# Shaping a nanobody against the thioesterase YigI

Target, the medium/long-chain acyl-CoA thioesterase YigI from Acidobacteriota: MPFEHKLNLRVARKHSDGVTVHFALRPEYLNLTGVLHGGVTASIADEAAWHAIENRFGYGARKSTTTEMKVNYLRPIGGKKVIARAYLLRAGATLCVSRVDIYDDRKNLSAIAIVTYMLL

Starting nanobody: QVQLVESGGGLVQAGGSLRLSCAVSGRTTSLAAYGWFRQAPGKEREFVATITEIGGLTLYADSVKGRFTISRDTAKNMVFLQMNSLKIEDTALYYCAVLDPPPYTDDDPGDGKYYWGQGTQVTVSS

In silico complex, binder last:
Amino acid sequence: MPFEHKLNLRVARKHSDGVTVHFALRPEYLNLTGVLHGGVTASIADEAAWHAIENRFGYGARKSTTTEMKVNYLRPIGGKKVIARAYLLRAGATLCVSRVDIYDDRKNLSAIAIVTYMLL
Amino acid sequence: QVQLVESGGGLVQAGGSLRLSCAVSGRTTSLAAYGWFRQAPGKEREFVATITEIGGLTLYADSVKGRFTISRDTAKNMVFLQMNSLKIEDTALYYCAVLDPPPYTDDDPGDGKYYWGQGTQVTVSS
Repeated sequence: MPFEHKLNLRVARKHSDGVTVHFALRPEYLNLTGVLHGGVTASIADEAAWHAIENRFGYGARKSTTTEMKVNYLRPIGGKKVIARAYLLRAGATLCVSRVDIYDDRKNLSAIAIVTYMLL
Repeated sequence: QVQLVESGGGLVQAGGSLRLSCAVSGRTTSLAAYGWFRQAPGKEREFVATITEIGGLTLYADSVKGRFTISRDTAKNMVFLQMNSLKIEDTALYYCAVLDPPPYTDDDPGDGKYYWGQGTQVTVSS
């Protein structure tokens, strides 16, 4: 997808229950005080959940789309990168539910998300 | 080792209410998430609700929103599901579940630990 190509995000590790992704912070993602915009945090959570689904089923095996996301912002995020750990909690026939834990580059838990995908 | 024991299931008329309880024995981290899943005969296990320890973040399946409420009592180590306005299609075996992520200390966080109860039956009659 075009938006994904604009994000500097990579899958750093694949797990039996999900993935870890790393996202390099760019100045355009930060507000004037050096804090990551909450919408970018939500996009990182969404991408991490998508990668957990693709890791589970095989990349390109099933089309899917985000249906719901709830994010709890715990700390402001700054620094040079974000680490997102996605856990695929449920991979059903039509619905996938993931938890995504988002850490700053000092390993502080900075946001928690729950993301729902529909398999198409 | 974490063990989960559900209770509070039973037979109830449509429109009625039930409160499920899940006793969690053993220690979880502050990163834990708790949930309820259900399985009707001949169907896949489906997500119902989840709550995180940190932040109390809840998410519900669309089919139960506004009718079910998940809650967590950390002091008693209990998880609850209040089920109101029950429908026949809510009939299922209800499972309590826990995800306990490892702490992030050195490398990227490893595998989570997943625990399931044996389930409690909820039967909704017309």

The site lies mostly on the target's β-strands. The binder's CDR2 covers a hydrophobic patch around target L74, I112 and I114 and makes backbone hydrogen bonds to target K70 and N72. CDR3 rests on target Y87 and L89 and reaches the target loops bearing D17 and K107, while the framework meets target R90, V97 and E68. Residues are numbered sequentially along each chain, not by an antibody scheme.

All structures and outcomes here are computed rather than measured, with each effect judged by comparing predicted interfaces. Every candidate carries substitutions in the binder and is compared with its parent, the best design so far.

## CDR3 and its partners in CDR2

Problem: Binder D111 hydrogen-bonds to target S16 but sits near the like charge of target D17, which bonds to the backbone of binder G112. What does D111->E/G112->S do?

Solution: The candidate ranks far lower, and the starting design remains the parent. The model cannot place it reliably, so there are no new contacts to read. Glutamate keeps the negative charge, and serine may restrict a backbone shape that glycine allows, but either could be responsible.

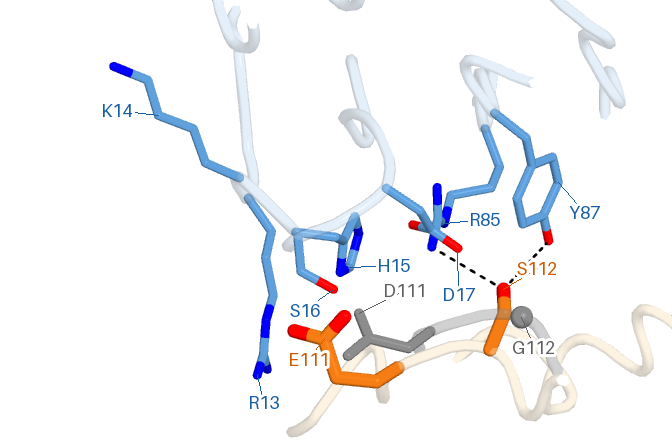
D111->E/G112->S near target S16, D17 and R85, with old side chains in gray, new ones in orange and target residues in blue. Dashes in these pictures mark polar contacts in a single prediction; the text counts only contacts that most of the models share.

Problem: The backbone of binder T58 hydrogen-bonds to target K70, and binder L99 lies against target Y87 and L89. How does T58->Q/L99->H compare?

Solution: The modelled interface improves, and both substitutions are carried forward. The new residues keep their predecessors' contacts, and binder P101 now touches target R99. Histidine's flat, polar ring may suit a surface that mixes aromatic, aliphatic and charged groups, although its effect cannot be separated from glutamine's.

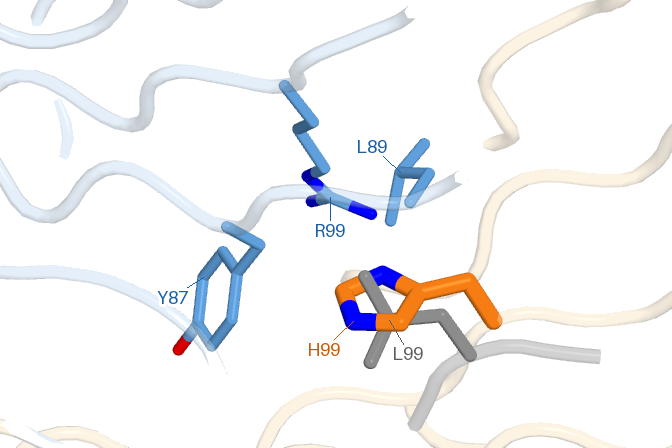
L99->H beside target Y87, L89 and R99.

## The strands around target E68 and I114

Problem: Binder T50 and L59 both contact target I114, and L59 also meets target E68. What follows from T50->D/L59->R?

Solution: By the model, this candidate is far less likely to bind, and it is set aside. No dependable pose emerges. Arginine might seem a good partner for target E68, but burying charged groups against an isoleucine probably costs too much in lost hydration.

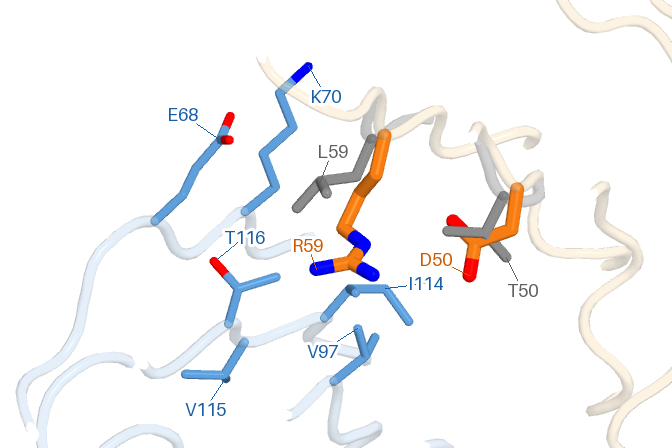
T50->D/L59->R laid onto the parent's pose, near target E68, V97 and I114.

Problem: Binder L59 touches target E68 and I114. Binder P109 rests on target R85 and Y103, with a backbone hydrogen bond to that arginine. Where does L59->Y/P109->D rank?

Solution: It ranks far higher and becomes the parent. Binder Y59 spans target E68, M69, K70 and I114 and hydrogen-bonds to target T116. Binder D109 meets target R13 and bonds through its backbone to target H15.

Elsewhere, binder I54 reaches target L109, and binder D106 forms a salt bridge to target K107 in place of backbone bonds from binder T105 and D106. Binder D111 loses a salt bridge to target R85. Tyrosine's broad ring and polar tip plausibly suit this mixed surface, though the rearranged CDR3 may also contribute.

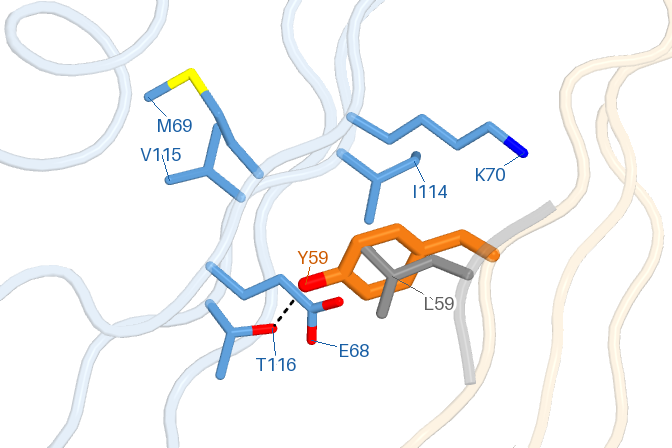
L59->Y among target E68, M69, K70, I114 and T116.

Problem: Binder Y59 covers target E68 to K70 and I114 and bonds to target T116, while binder H99 contacts target Y87 and L89. What is the effect of Y59->L/H99->F?

Solution: The modelled interface deteriorates sharply, so the parent stays. Binder L59 lacks the contact with target M69 and the bond to target T116. Binder F99 adds target R99, but binder Y114 leaves target D17 for the backbone of target L89, among other shifts. Lost polar contacts on either side could explain the drop.

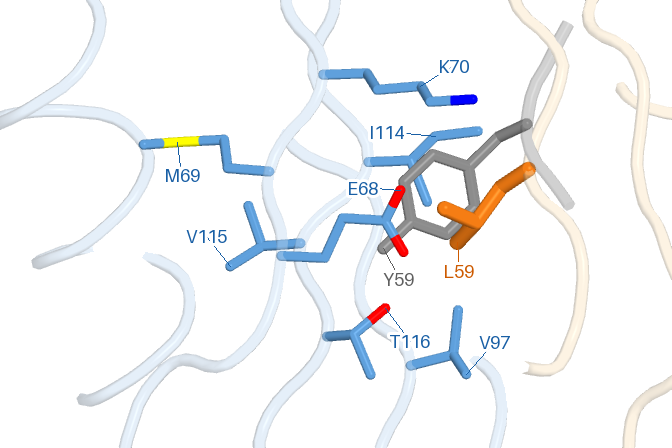
Y59->L with target E68, M69, K70, I114 and T116.

## Packing across CDR2 and CDR3

Problem: Binder I54 nestles against target L74, L109 and I112, and binder P101 against target Y87 and R99. How does I54->F/P101->L fare?

Solution: It ranks far below the parent, with no trustworthy placement, and is dropped. Both positions remain nonpolar, so shape is the likelier issue. Phenylalanine may crowd its patch, or CDR3 may need proline's constraint.

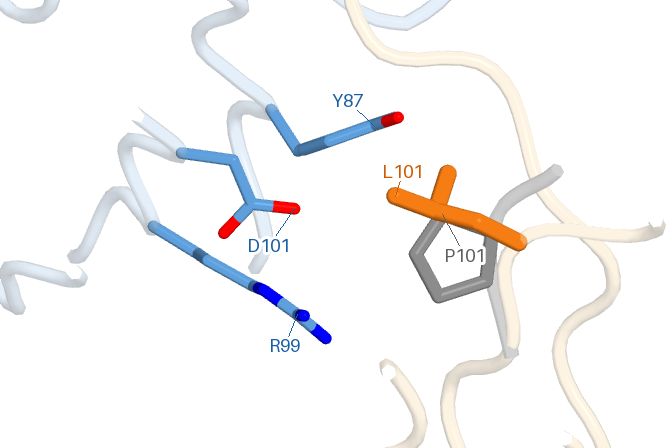
P101->L superimposed on the parent's pose, beside target Y87, R99 and D101.

Problem: Binder L57 lies across target K70, V71, N72, I112 and I114, and the backbone of binder G112 bonds to target D17. What happens with L57->H/G112->N?

Solution: Predicted binding becomes far less likely, and the parent is kept. The model settles on no clear arrangement. Histidine may fit leucine's largely nonpolar seat poorly, and the loop again loses a glycine it may need.

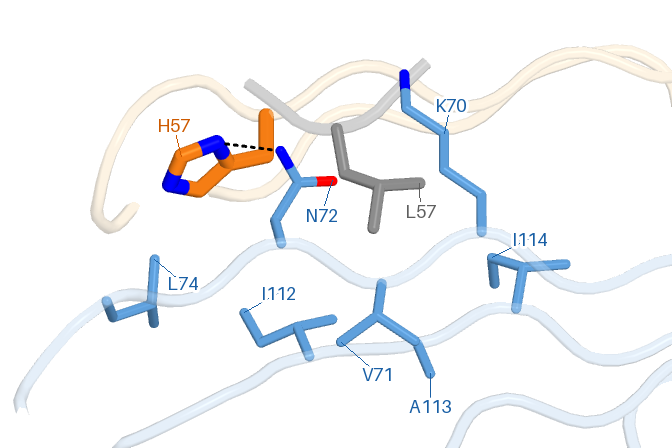
L57->H near target K70, N72, I112 and I114.

Problem: Binder Y59 spreads over the patch around target I114 and bonds to target T116. Binder Y114 touches and hydrogen-bonds to target D17. What does Y59->P/Y114->H change?

Solution: The candidate ranks much lower and is discarded, its pose uncertain. Proline removes the aromatic ring and could distort the binder's strand, while the shorter histidine may not reach target D17.

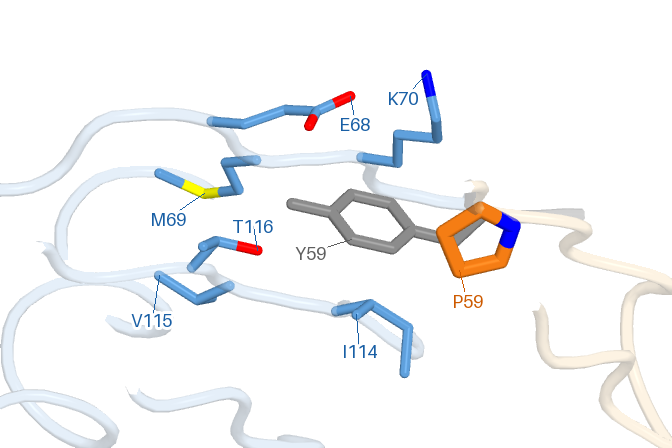
Y59->P beside target E68, M69, K70, I114 and T116.

Problem: Binder L57 bridges the target strands carrying K70 and I114, and binder P101 meets target Y87 and R99. How does L57->Y/P101->G compare?

Solution: The modelled interface deteriorates greatly, and neither substitution is kept. Without a reliable complex, contacts cannot show why. Tyrosine may be too bulky here, and glycine may loosen a loop that proline holds in shape.

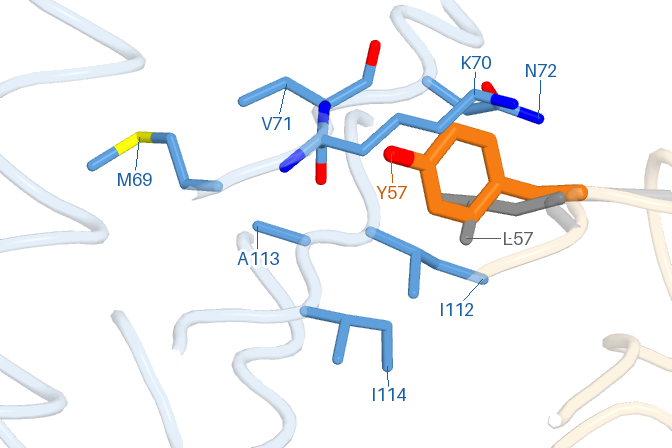
L57->Y laid onto the parent's pose, by target K70, N72, I112 and I114.

Problem: Binder Y59 contacts acidic E68 on the target, along with its M69, K70, I114 and T116. What does Y59->R do alone?

Solution: The model finds it far less likely to bind, so tyrosine stays. No convincing pose forms, and this time one substitution is responsible. A nearby acid apparently cannot compensate for losing the ring and placing a positive charge beside target K70 and I114.

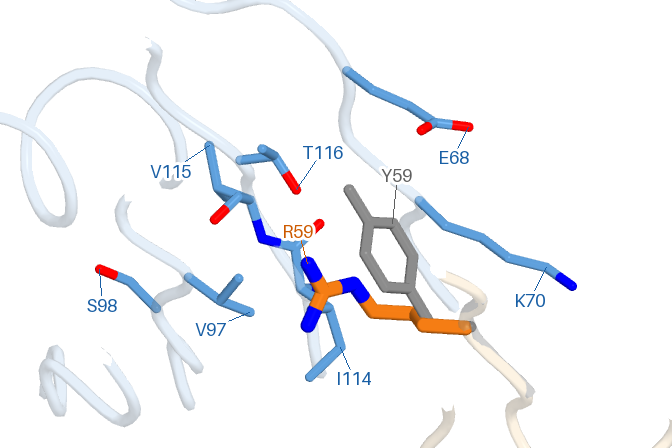
Y59->R superimposed on the parent's pose, near target E68, K70, I114 and T116.

## Loop contacts near target N72, H15 and R99

Problem: Binder G56 only grazes target N72. Binder D109 touches target R13 and makes a backbone bond to target H15. Where does G56->P/D109->E rank?

Solution: It ranks about level with the parent, which is retained. Binder P56 takes over the backbone bond to target N72 from binder G55, and binder L57 adds target A113. Binder E109 has no lasting contact. This suggests that position 109 contributes little, unless the two substitutions offset each other.

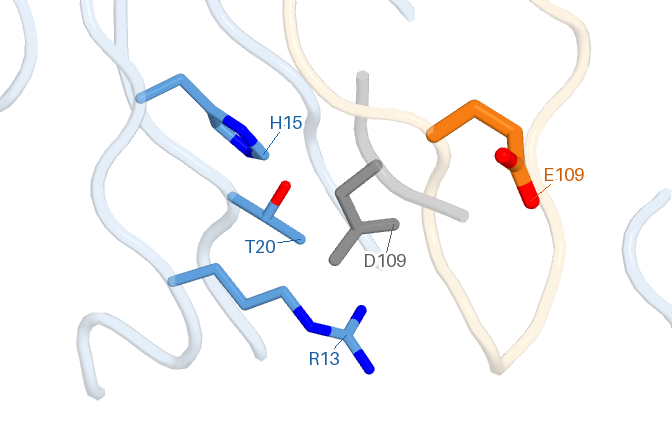
D109->E with target R13, H15 and T20.

Problem: In CDR1, the backbone of binder L31 bonds to target R99, while binder P101 rests against target Y87 and R99. What comes of L31->I/P101->Y?

Solution: The ranking falls steeply, leaving the parent in place. The model offers no secure pose. Leucine, glycine and tyrosine at binder position 101 have all accompanied large losses, which points to a need for proline, though each came with another substitution.

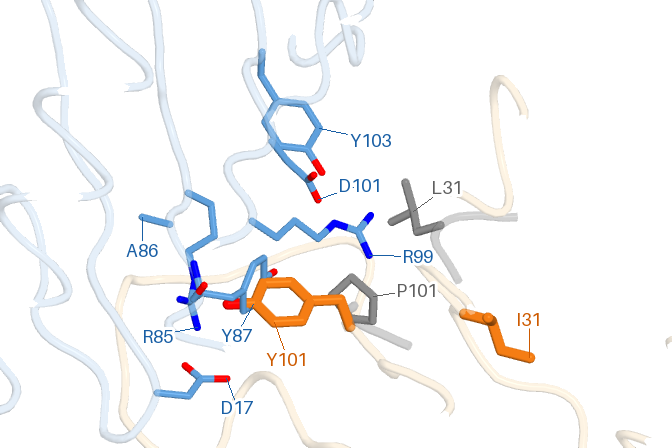
L31->I/P101->Y laid onto the parent's pose, near target R85, Y87, R99 and Y103.

## The CDR2 face over target I114

Problem: Binder T50 sits against target I114. How does T50->I fare?

Solution: The candidate ranks higher and becomes the parent. Binder I50 touches the same target residue, while binder L57 loses contact with target I112, so the contacts alone do not explain the gain. A fully nonpolar side chain probably matches target I114 better, consistent with the poor result when aspartate occupies this position.

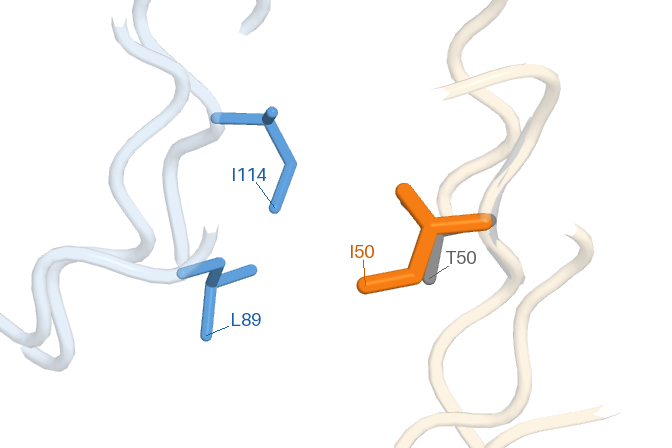
T50->I beside target L89 and I114.

Problem: Binder G56 lightly brushes target N72, and binder L57 contacts target K70, N72 and I114. What is the effect of G56->T/L57->F?

Solution: The modelled interface deteriorates, and the parent stands. Binder F57 adds target I112 and A113, but binder T56 makes no stable contact. Binder T52 loses target I112, and binder I54 loses target L109. The ring may gain ground at its neighbours' expense, or threonine may strain the turn.

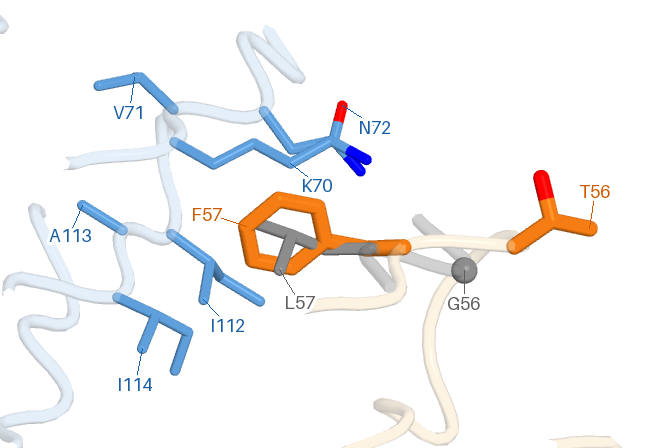
G56->T/L57->F near target K70, N72, I112, A113 and I114.

Problem: Alongside its packing, binder Y59 now hydrogen-bonds to target T116 and the backbone of target E68. Binder H99 touches target Y87, L89 and R99 and hydrogen-bonds to that arginine. What does Y59->L/H99->F do in this parent?

Solution: By the model it is less likely to bind, and it is not adopted. Binder L59 touches target E68, I114 and T116, and binder F99 keeps histidine's packing partners, but the hydrogen bonds at both positions disappear. Binder P101 also loses target R99. Nonpolar packing seems insufficient to replace those bonds, though the two positions' shares are unknown.

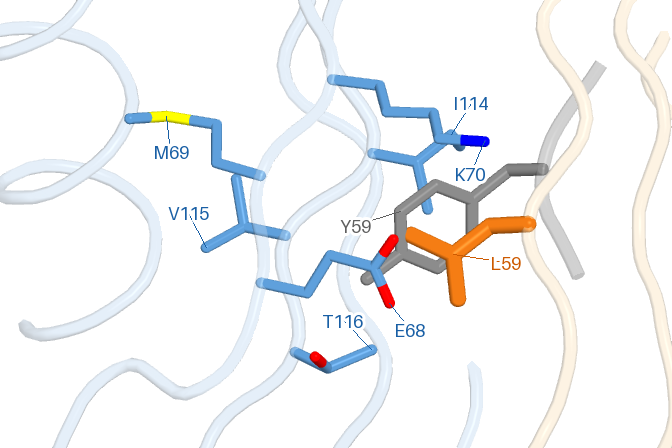
Y59->L among target E68, M69, K70, I114 and T116.

## The whole interface

The best design carries T50->I/T58->Q/L59->Y/L99->H/P109->D. It ranks far higher than the start, and its interface is predicted with confidence.

Its sequence: QVQLVESGGGLVQAGGSLRLSCAVSGRTTSLAAYGWFRQAPGKEREFVAIITEIGGLQYYADSVKGRFTISRDTAKNMVFLQMNSLKIEDTALYYCAVHDPPPYTDDDDGDGKYYWGQGTQVTVSS

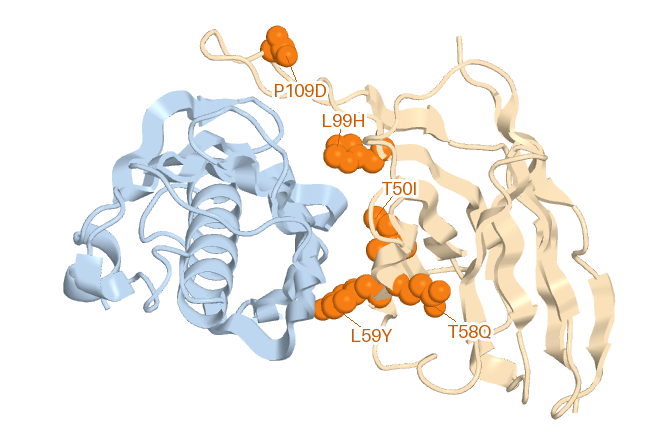
The final complex, with the target in pale blue, the binder in pale orange and side chains that differ from the start as orange spheres.

The predictions favor a binder that covers the target's hydrophobic patch with aliphatic side chains at positions 50, 54 and 57. Of these, isoleucine at 50 has a benefit shown in isolation. Beside them, the model prefers tyrosine at binder position 59, where it both packs and hydrogen-bonds to target E68 and T116. Binder G55 and Q58 contribute through their backbones, and framework E44 and K65 form salt bridges with target R90 and E68.

In CDR3, the favored designs place binder H99 and P101 against target Y87 and R99, binder Y104 and D106 against target K107, and binder D111, G112 and Y114 along the target loop holding S16 and D17. Binder position 109 appears less demanding.

The predictions disfavor arginine at binder position 59. With less certainty, because the substitutions came in pairs, they also argue against aspartate at 50, proline at 59, aromatic rings at 57, and replacing binder P101 or G112.